# Nanobody mutants against a DUF1885 family protein

The starting design was a 119-residue nanobody that sat with all three CDR loops against a DUF1885 family protein from Priestia koreensis. Structures and binding effects here were computed rather than measured, and may be mistaken.

Target: MDVEHISYIHLTSTSTQKSITFEELKTWLTYYENLLTKTGQQLNWEYEQTGFPYKVMETESSLYLKGTLPQYYSILLDITVTDETAAIKIALPSKATHGDKGKANELAKFLAKKLKGQLQLFNGRIMSF

Starting nanobody: QVQLVESGGGLVQAGGSLRLSCAASGSISGILAMGWYRQAPGKQRELVATIYYNGSTKYADSVKGRFTISRDNAKNTVYLQMNSLKPEDTAVYYCRHVLSKGGSLEKYWGQGTQVTVSS

Here is the predicted structure of the unmutated complex.
Amino acid sequence: MDVEHISYIHLTSTSTQKSITFEELKTWLTYYENLLTKTGQQLNWEYEQTGFPYKVMETESSLYLKGTLPQYYSILLDITVTDETAAIKIALPSKATHGDKGKANELAKFLAKKLKGQLQLFNGRIMSF
Amino acid sequence: QVQLVESGGGLVQAGGSLRLSCAASGSISGILAMGWYRQAPGKQRELVATIYYNGSTKYADSVKGRFTISRDNAKNTVYLQMNSLKPEDTAVYYCRHVLSKGGSLEKYWGQGTQVTVSS
């Protein structure tokens, strides 16, 4: 199967919350989208060069970001649980571009900072917030 | 509060089938996972099968191909279809739900139902 690139935001005892619902995650994504749209407008960026070149998509069982420009394909999001912890999983599908990876890293850092989560970056490094 | 009620256990001959059900009631929004664990005498409780909020599943190696987890979201019920039962499947089976409630990760267990597989 194709190589997968996965990042996690682990929700720990020091995080703002120990778990997250599908709806809460969707709310954070909408908030992030709005934030980057406003930032792009203030900096007079062209729409094709916005900081969030995706549309938030929801299916019956998943949430993903669908690219709106040729350089961006898709970013997948999921909520995982173990016996003790919950995490947000950010995954790059096999057709993901370098642009997708860059935007996914930015999103992962944003979520980890806001939730005070433990970020496992795509390169395996761990950052705590 | 969440309450889990299991049913469907019993005595069955090797090679037979049983279907376990677990109905959830109470404040059940925010479900992240529903699953089944089992505990045989003298052994630690072990995962049998889990179905996650997105529909994906995970099975213990010992039951793959024989057991199937499923759910009915309208009835807040999770099922375990157990086929080709073996004496080694004899255990108390526990339903577990994992919910995100108010930012907390909450785990709820059923009372357990006995499954006995005779040879």
């Amino acid at each position: 199967m194709d190589v997968e690139h996965i990042s996690y935001i682990h929700l720990t005892s020091t995080s703002t919350q120990k778990s997250i619902t599908f709806e809460e995650l969707k709310t954070w994504l909408t908030y992030y989208e709005n934030l980057l749209t406003k930032t792009g407008q203030q900096l007079n960026w062209e729409y094709e060069q916005t900081g969030f070149p995706y549309k938030v998509m929801e299916t019956e069982s998943s949430l993903y970001l669908k690219g709106t420009l040729p350089q961006y394909y898709s970013i997948l999001l999921d909520i995982t649980v173990t016996d003790e912890t919950a995490a947000i999983k950010i995954a790059l599908p096999s057709k993901a571009t370098h642009g997708d990876k860059g935007k996914a890293n930015e999103l992962a850092k944003f979520l980890a900072k806001k939730l005070k989560g433990q970020l496992q970056l795509f390169n395996g490094r761990i950052m705590s917030f | 509060q969440v309450q889990l009620v299991e049913s469907g256990g019993g005595l069955v001959q090797a090679g037979g089938s049983l279907r376990l059900s677990c109905a959830a009631s109470g404040s059940i929004s925010g479900i992240l996972a529903m699953g089944w664990y089992r505990q045989a005498p003298g052994k630690q409780r072990e995962l049998v099968a889990t179905i996650y909020y997105n529909g994906s599943t995970k099975y213990a190696d010992s039951v793959k191909g024989r057991f199937t987890i499923s759910r009915d979201n309208a009835k807040n019920t999770v099922y375990l279809q157990m086929n080709s039962l073996k004496p080694e499947d004899t255990a108390v089976y526990y339903c577990r739900h994992v919910l995100s409630k108010g930012g907390s990760l909450e785990k709820y267990w059923g009372q357990g139902t006995q499954v006995t597989v005779s040879s």

Numbering runs sequentially along each chain, not by an antibody scheme. Nanobody L32, Y52 and Y53 covered a hydrophobic patch formed by target F22, I79 and V81, while Y53 and N54 hydrogen-bonded to target D78. In CDR3, S100 and residues 103–105 lay along the target's 18–20 loop. Nanobody Y37, R96 and K107 met the acidic target residues D83 and E84.

Mutant 1. I31L, K101Q and S104E together were expected to help. None changed its own contacts: CDR1 position 31 had no steady partner, 101 grazed target S19, and 104 bonded to S19 through its backbone. Nearby, nanobody L32 gained packing on target F22, N54 on D78 and L105 on A86, while Y53 lost its hold on D78 and I79. The gain may have been indirect, and all three mutations were carried forward.

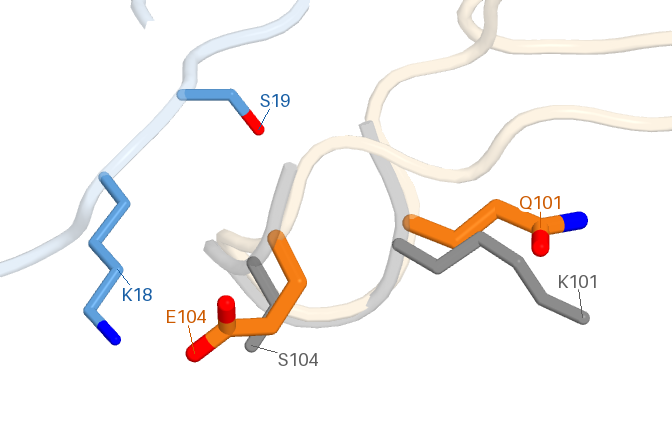
S104E and K101Q near target K18 and S19, with old side chains gray, new ones orange and target residues blue. Only one of the repeated predictions is pictured each time, with dashes for its possible hydrogen bonds; the text follows the consensus of the predictions, so the two can differ.

Mutant 2. The CDR3 mutations S100Y, G103L and E104Y were expected to hurt badly. S100 had hydrogen-bonded to target S19 and the I20 backbone, and G103 had paired backbone to backbone with K18 and S19. The mutant could not be placed reliably, perhaps because bulky side chains disturbed this close fit.

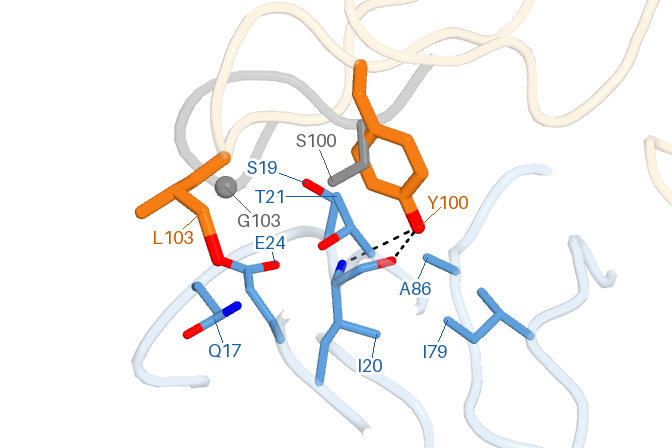
S100Y and G103L with target Q17, S19, I20, T21 and E24.

Mutant 3. Combining G30S, Y53L and R96E was expected to hurt greatly, and no dependable pose emerged. G30 had only brushed target T21, but Y53 had rested on F22 and S61, and R96 had formed a salt bridge with D83. Losing the ring and putting an acid opposite D83 were both plausible causes.

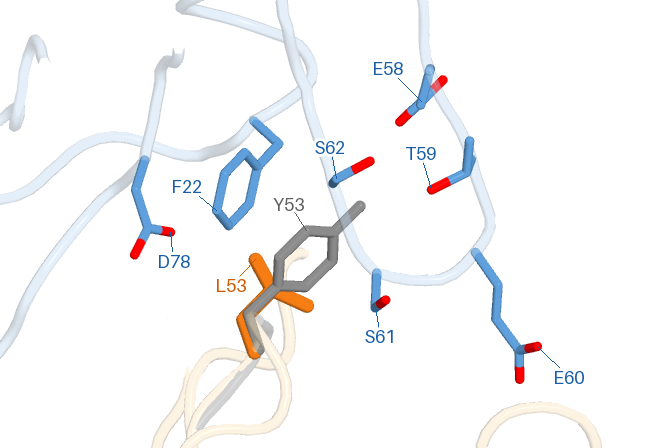
Y53L laid onto the earlier design's pose, with target F22, S61 and D78.

Mutant 4. V98I with K107R was also expected to hurt severely. In CDR3, V98 had no steady contact, whereas K107 had lain against target D83 and bonded to its backbone. Both swaps were conservative, and the old contacts did not explain why the pose became uncertain.

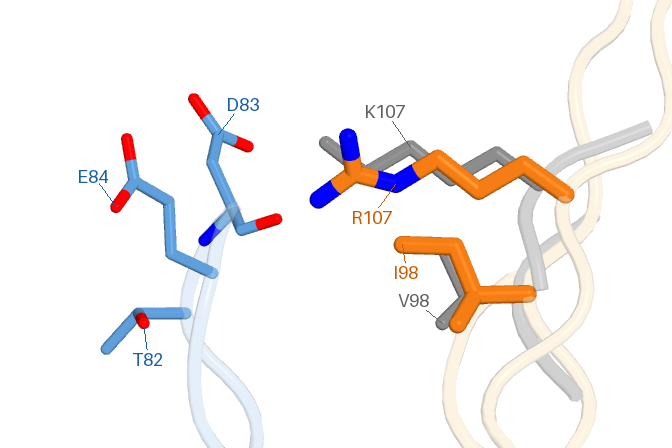
K107R and V98I laid onto the earlier design's pose, beside target T82, D83 and E84.

Mutant 5. Y53M and K107H were expected to hurt a great deal. M53 only skimmed target S61, where tyrosine had covered both it and F22, and H107 scarcely reached D83. Nanobody L32 also came off target F22 and I79. A new salt bridge from E104 to target K18 apparently could not make up for the lost packing.

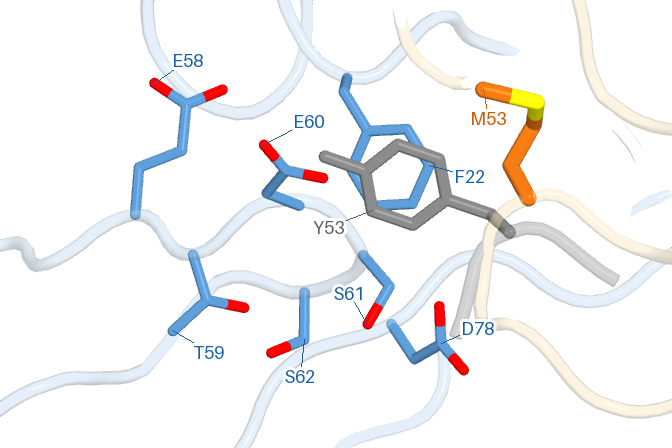
Y53M with target F22, S61, S62 and D78.

Mutant 6. The pair N54R and S100G was expected to hurt heavily and gave no trustworthy pose. N54 in CDR2 had packed and hydrogen-bonded against target D78. Arginine suited that charge but may have been too long, while glycine at 100 removed the hydroxyl facing the target's S19 loop.

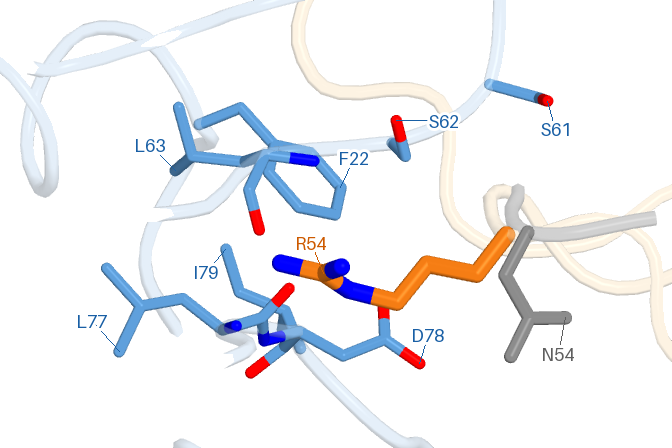
N54R laid onto the earlier design's pose, near target S61, D78 and I79.

Mutant 7. N54K, G103N and E104G were expected to hurt sharply. They altered both the contact with target D78 and the backbone pairing with K18 and S19. With no reliable pose, the loss could not be assigned to either site.

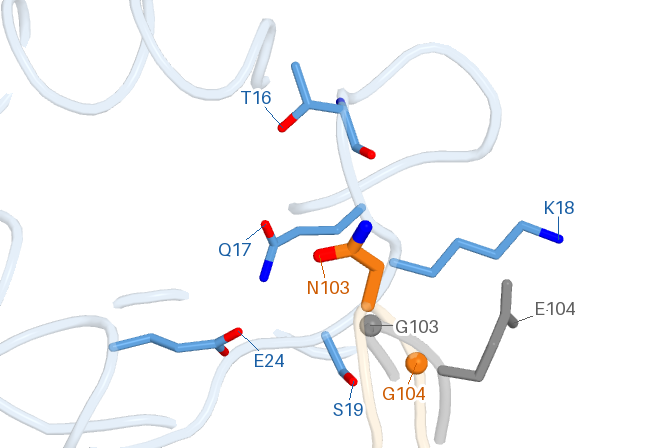
G103N and E104G laid onto the earlier design's pose, along target Q17, K18 and S19.

Mutant 8. Making N54D and G103H was expected to hurt considerably. D54 left target D78, possibly repelled by it, for a salt bridge with K89. H103 kept the backbone pairing and added hydrogen bonds to target Q17 and E24. However, the nanobody shifted, its L32 and Y53 left target F22, and its R96 lost D83. The new polar contacts seemed a poor trade.

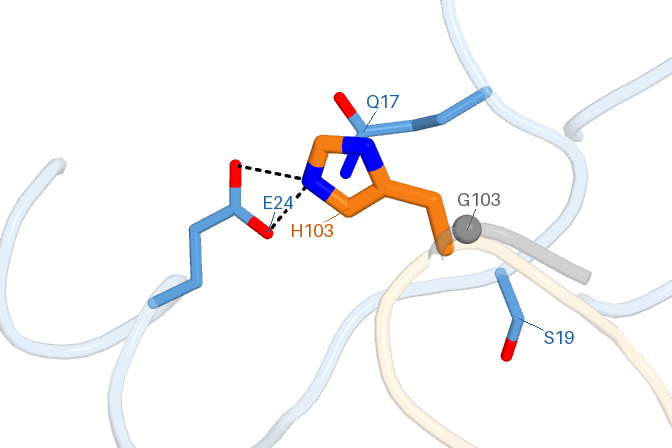
G103H with target Q17, S19 and E24.

Mutant 9. S56N in CDR2 and E106V in CDR3 were expected to help. Neither position touched the target steadily before or after, and the only gain was nanobody S100 packing on target S19. The contacts therefore explained little, though removing an acid may have suited this acidic site. Both mutations joined the best design so far.

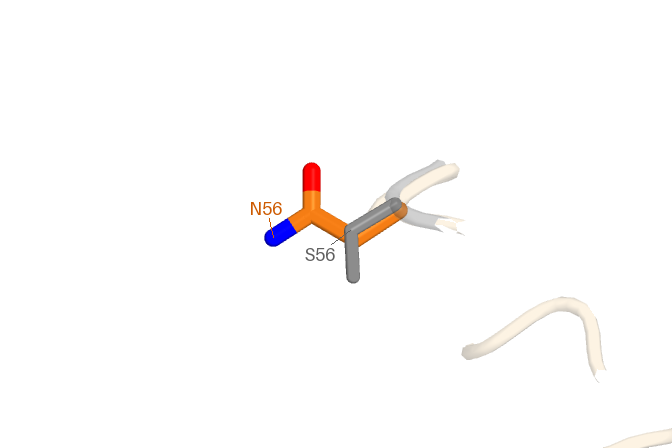
S56N, with no target residue close enough to be drawn.

Mutant 10. Q101N with G103Y was expected to hurt. The faint contact at 101 moved from target S19 to T21, and Y103 preserved the backbone pairing with K18 and S19. Nanobody R96 gained a salt bridge to target E84, but L32 lost F22 and Y52 lost V81. Polar gains again seemed not to repay hydrophobic losses.

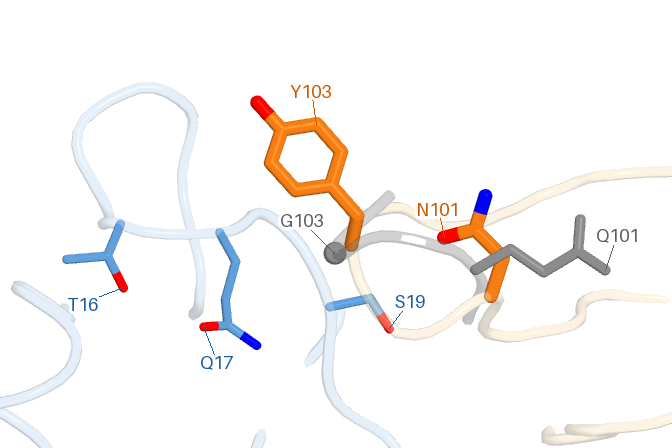
G103Y and Q101N near target T16, Q17 and S19.

Mutant 11. Y52F and R96H were expected to hurt markedly, leaving the pose unresolved. Phenylalanine retained the ring that had lain on target V81. Histidine, shorter than arginine and mostly neutral, was unlikely to sustain the salt bridge to target D83, making it the likelier cause.

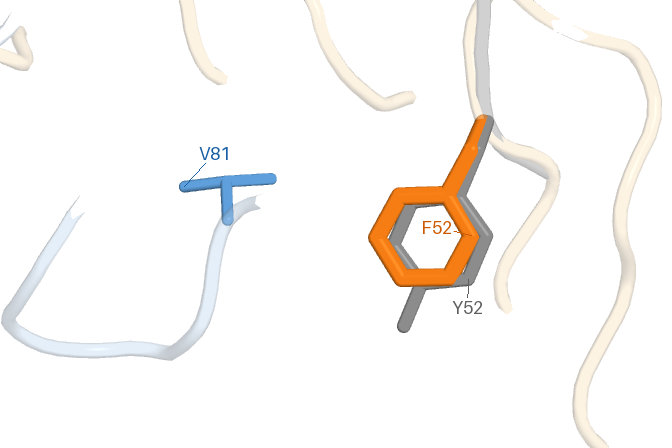
Y52F laid onto the earlier design's pose, beside target V81.

Mutant 12. Introducing S100N and K107Y was expected to hurt badly. S100 had nestled against target S19, I20 and T21, where asparagine may not have fitted, and tyrosine at 107 removed a positive charge beside target D83. No convincing pose was found.

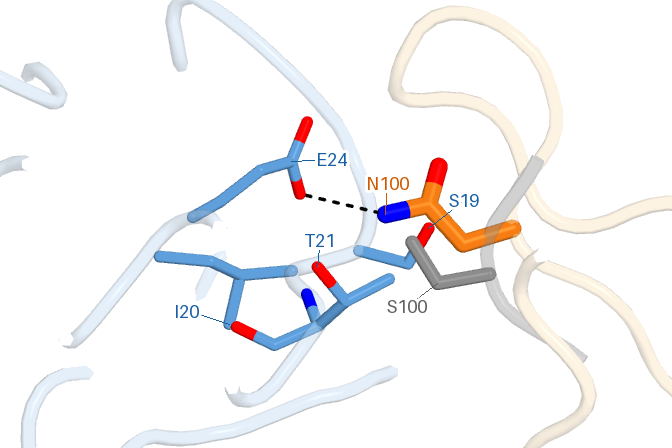
S100N with target S19, I20, T21 and E24.

Mutant 13. V98I, Q101R and E104R were expected to make little difference. I98 packed on target D83, where valine had only grazed V81, but nanobody K107 lost its bond to the D83 backbone. R101 had no steady partner. R104 kept the backbone bond to target S19 despite the charge reversal, suggesting that this side chain mattered little. The mutations were not kept.

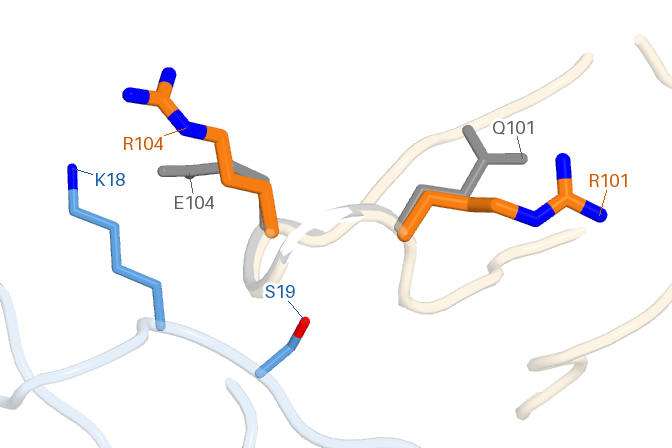
E104R and Q101R near target K18 and S19.

Mutant 14. A33Y and N54S were expected to hurt substantially. Y33 in CDR1 packed on target V81, which alanine had hardly reached, but nanobody L32 and Y52 both lost that residue, as though crowded out. S54 kept the hydrogen bond to target D78 without asparagine's packing.

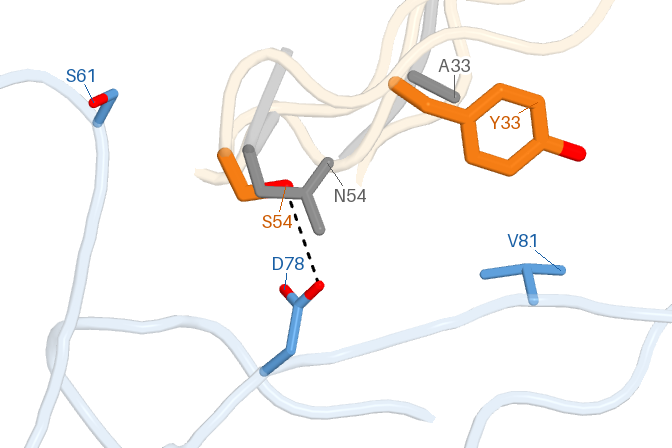
N54S and A33Y with target S61, D78 and V81.

Mutant 15. Y53W with V98I was expected to help. The larger ring kept target F22 and S61 and extended to S62. I98 again packed on target D83 as K107 lost its backbone bond there. Since V98I had brought no net gain in mutant 13, tryptophan was the likelier contributor, though it was never tried alone. Both were carried forward.

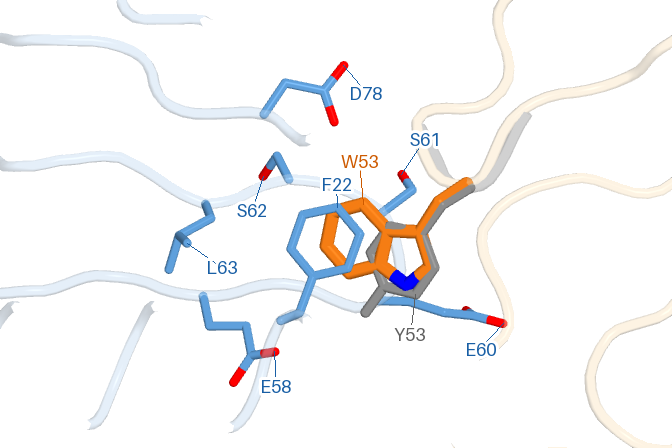
Y53W with target F22, S61, S62 and L63.

Mutant 16. R96T, S100A and G103V were expected to hurt severely. Together they removed the charge facing target D83 and the hydroxyl facing S19, and put a branched side chain in the segment pairing with K18 and S19. Any of these might have explained the lack of a reliable pose.

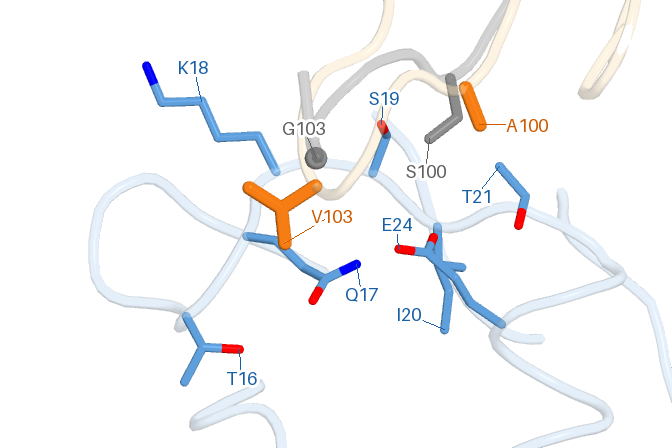
S100A and G103V laid onto the earlier design's pose, along target K18, S19, I20 and T21.

Mutant 17. In CDR1, G30N and L32W were expected to hurt greatly. Position 30 lost its faint touch on target T21. Leucine had bridged target F22, I79 and V81, whereas W32 lay on S19, I20, V81 and A86 in a shifted pose. Nanobody W53 left target S61 and S62, and N54 lost its bond to D78, suggesting that tryptophan was too large for leucine's place.

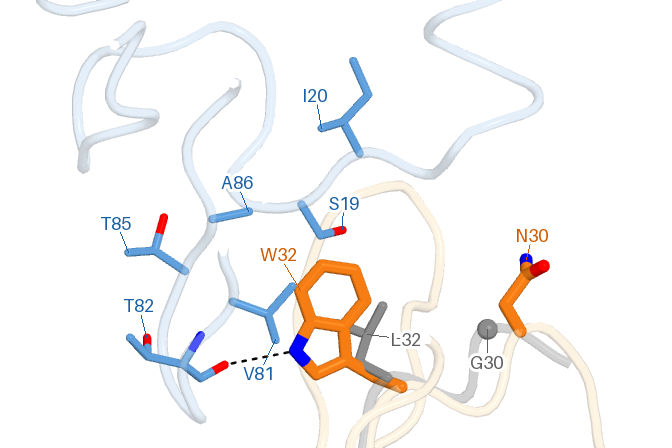
L32W and G30N near target S19, I20, V81 and A86, with the old nanobody laid onto the new pose.

Mutant 18. E104S and L105F were expected to hurt heavily. S104 retained the backbone bond to target S19, and F105 added K18 and A86 to leucine's contacts with S19, E84 and T85. Yet the pose moved, pulling nanobody L32 off target F22 and I79. Serine had occupied 104 at the start, so the bulkier ring was the more probable cause.

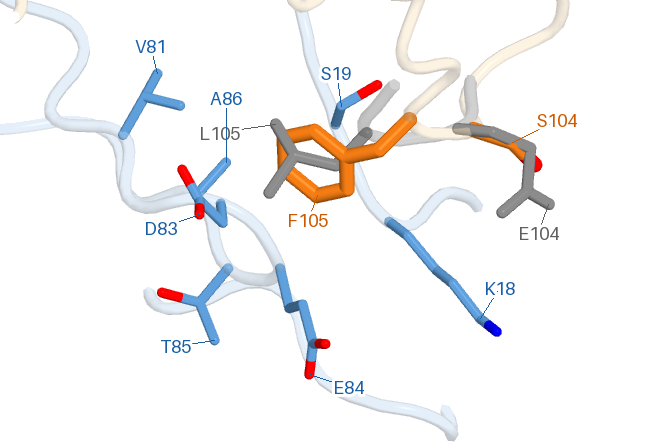
L105F and E104S with target K18, S19, E84, T85 and A86.

The best design overall was mutant 15, carrying I31L, Y53W, S56N, V98I, K101Q, S104E and E106V. Its interface was modelled with confidence, and it was predicted to bind far better than the start.

Final nanobody: QVQLVESGGGLVQAGGSLRLSCAASGSISGLLAMGWYRQAPGKQRELVATIYWNGNTKYADSVKGRFTISRDNAKNTVYLQMNSLKPEDTAVYYCRHILSQGGELVKYWGQGTQVTVSS

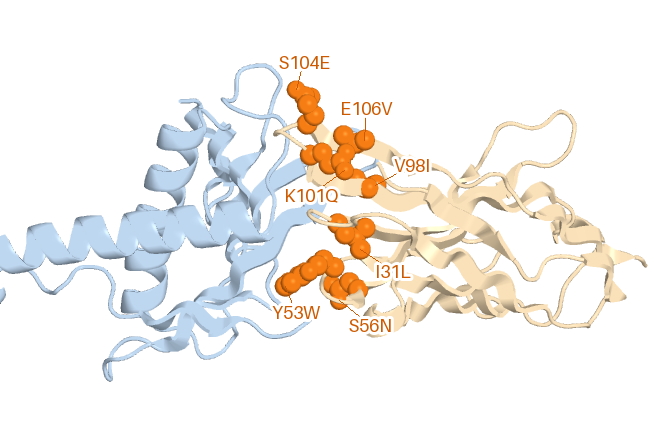
The final complex, with the target pale blue, the nanobody pale orange and side chains that differ from the start as orange spheres.

The predictions favored covering target F22, I79 and V81 with leucine at nanobody position 32 and aromatics at 52 and 53, with W53 reaching target S61 and S62. They favored N54 against target D78, small S100 and G103 along the target's 18–21 loop, and L105 between target S19 and T85. The acidic target pair D83 and E84 was best met by R96 and K107, supported by Y37 and I98. Positions 101 and 104 appeared more tolerant. Every mutant that replaced N54, R96, S100, G103 or K107 fared worse, although always alongside other mutations. The predictions argued against extra bulk at 32, 33 or 105, and against new contacts made at the cost of the hydrophobic patch.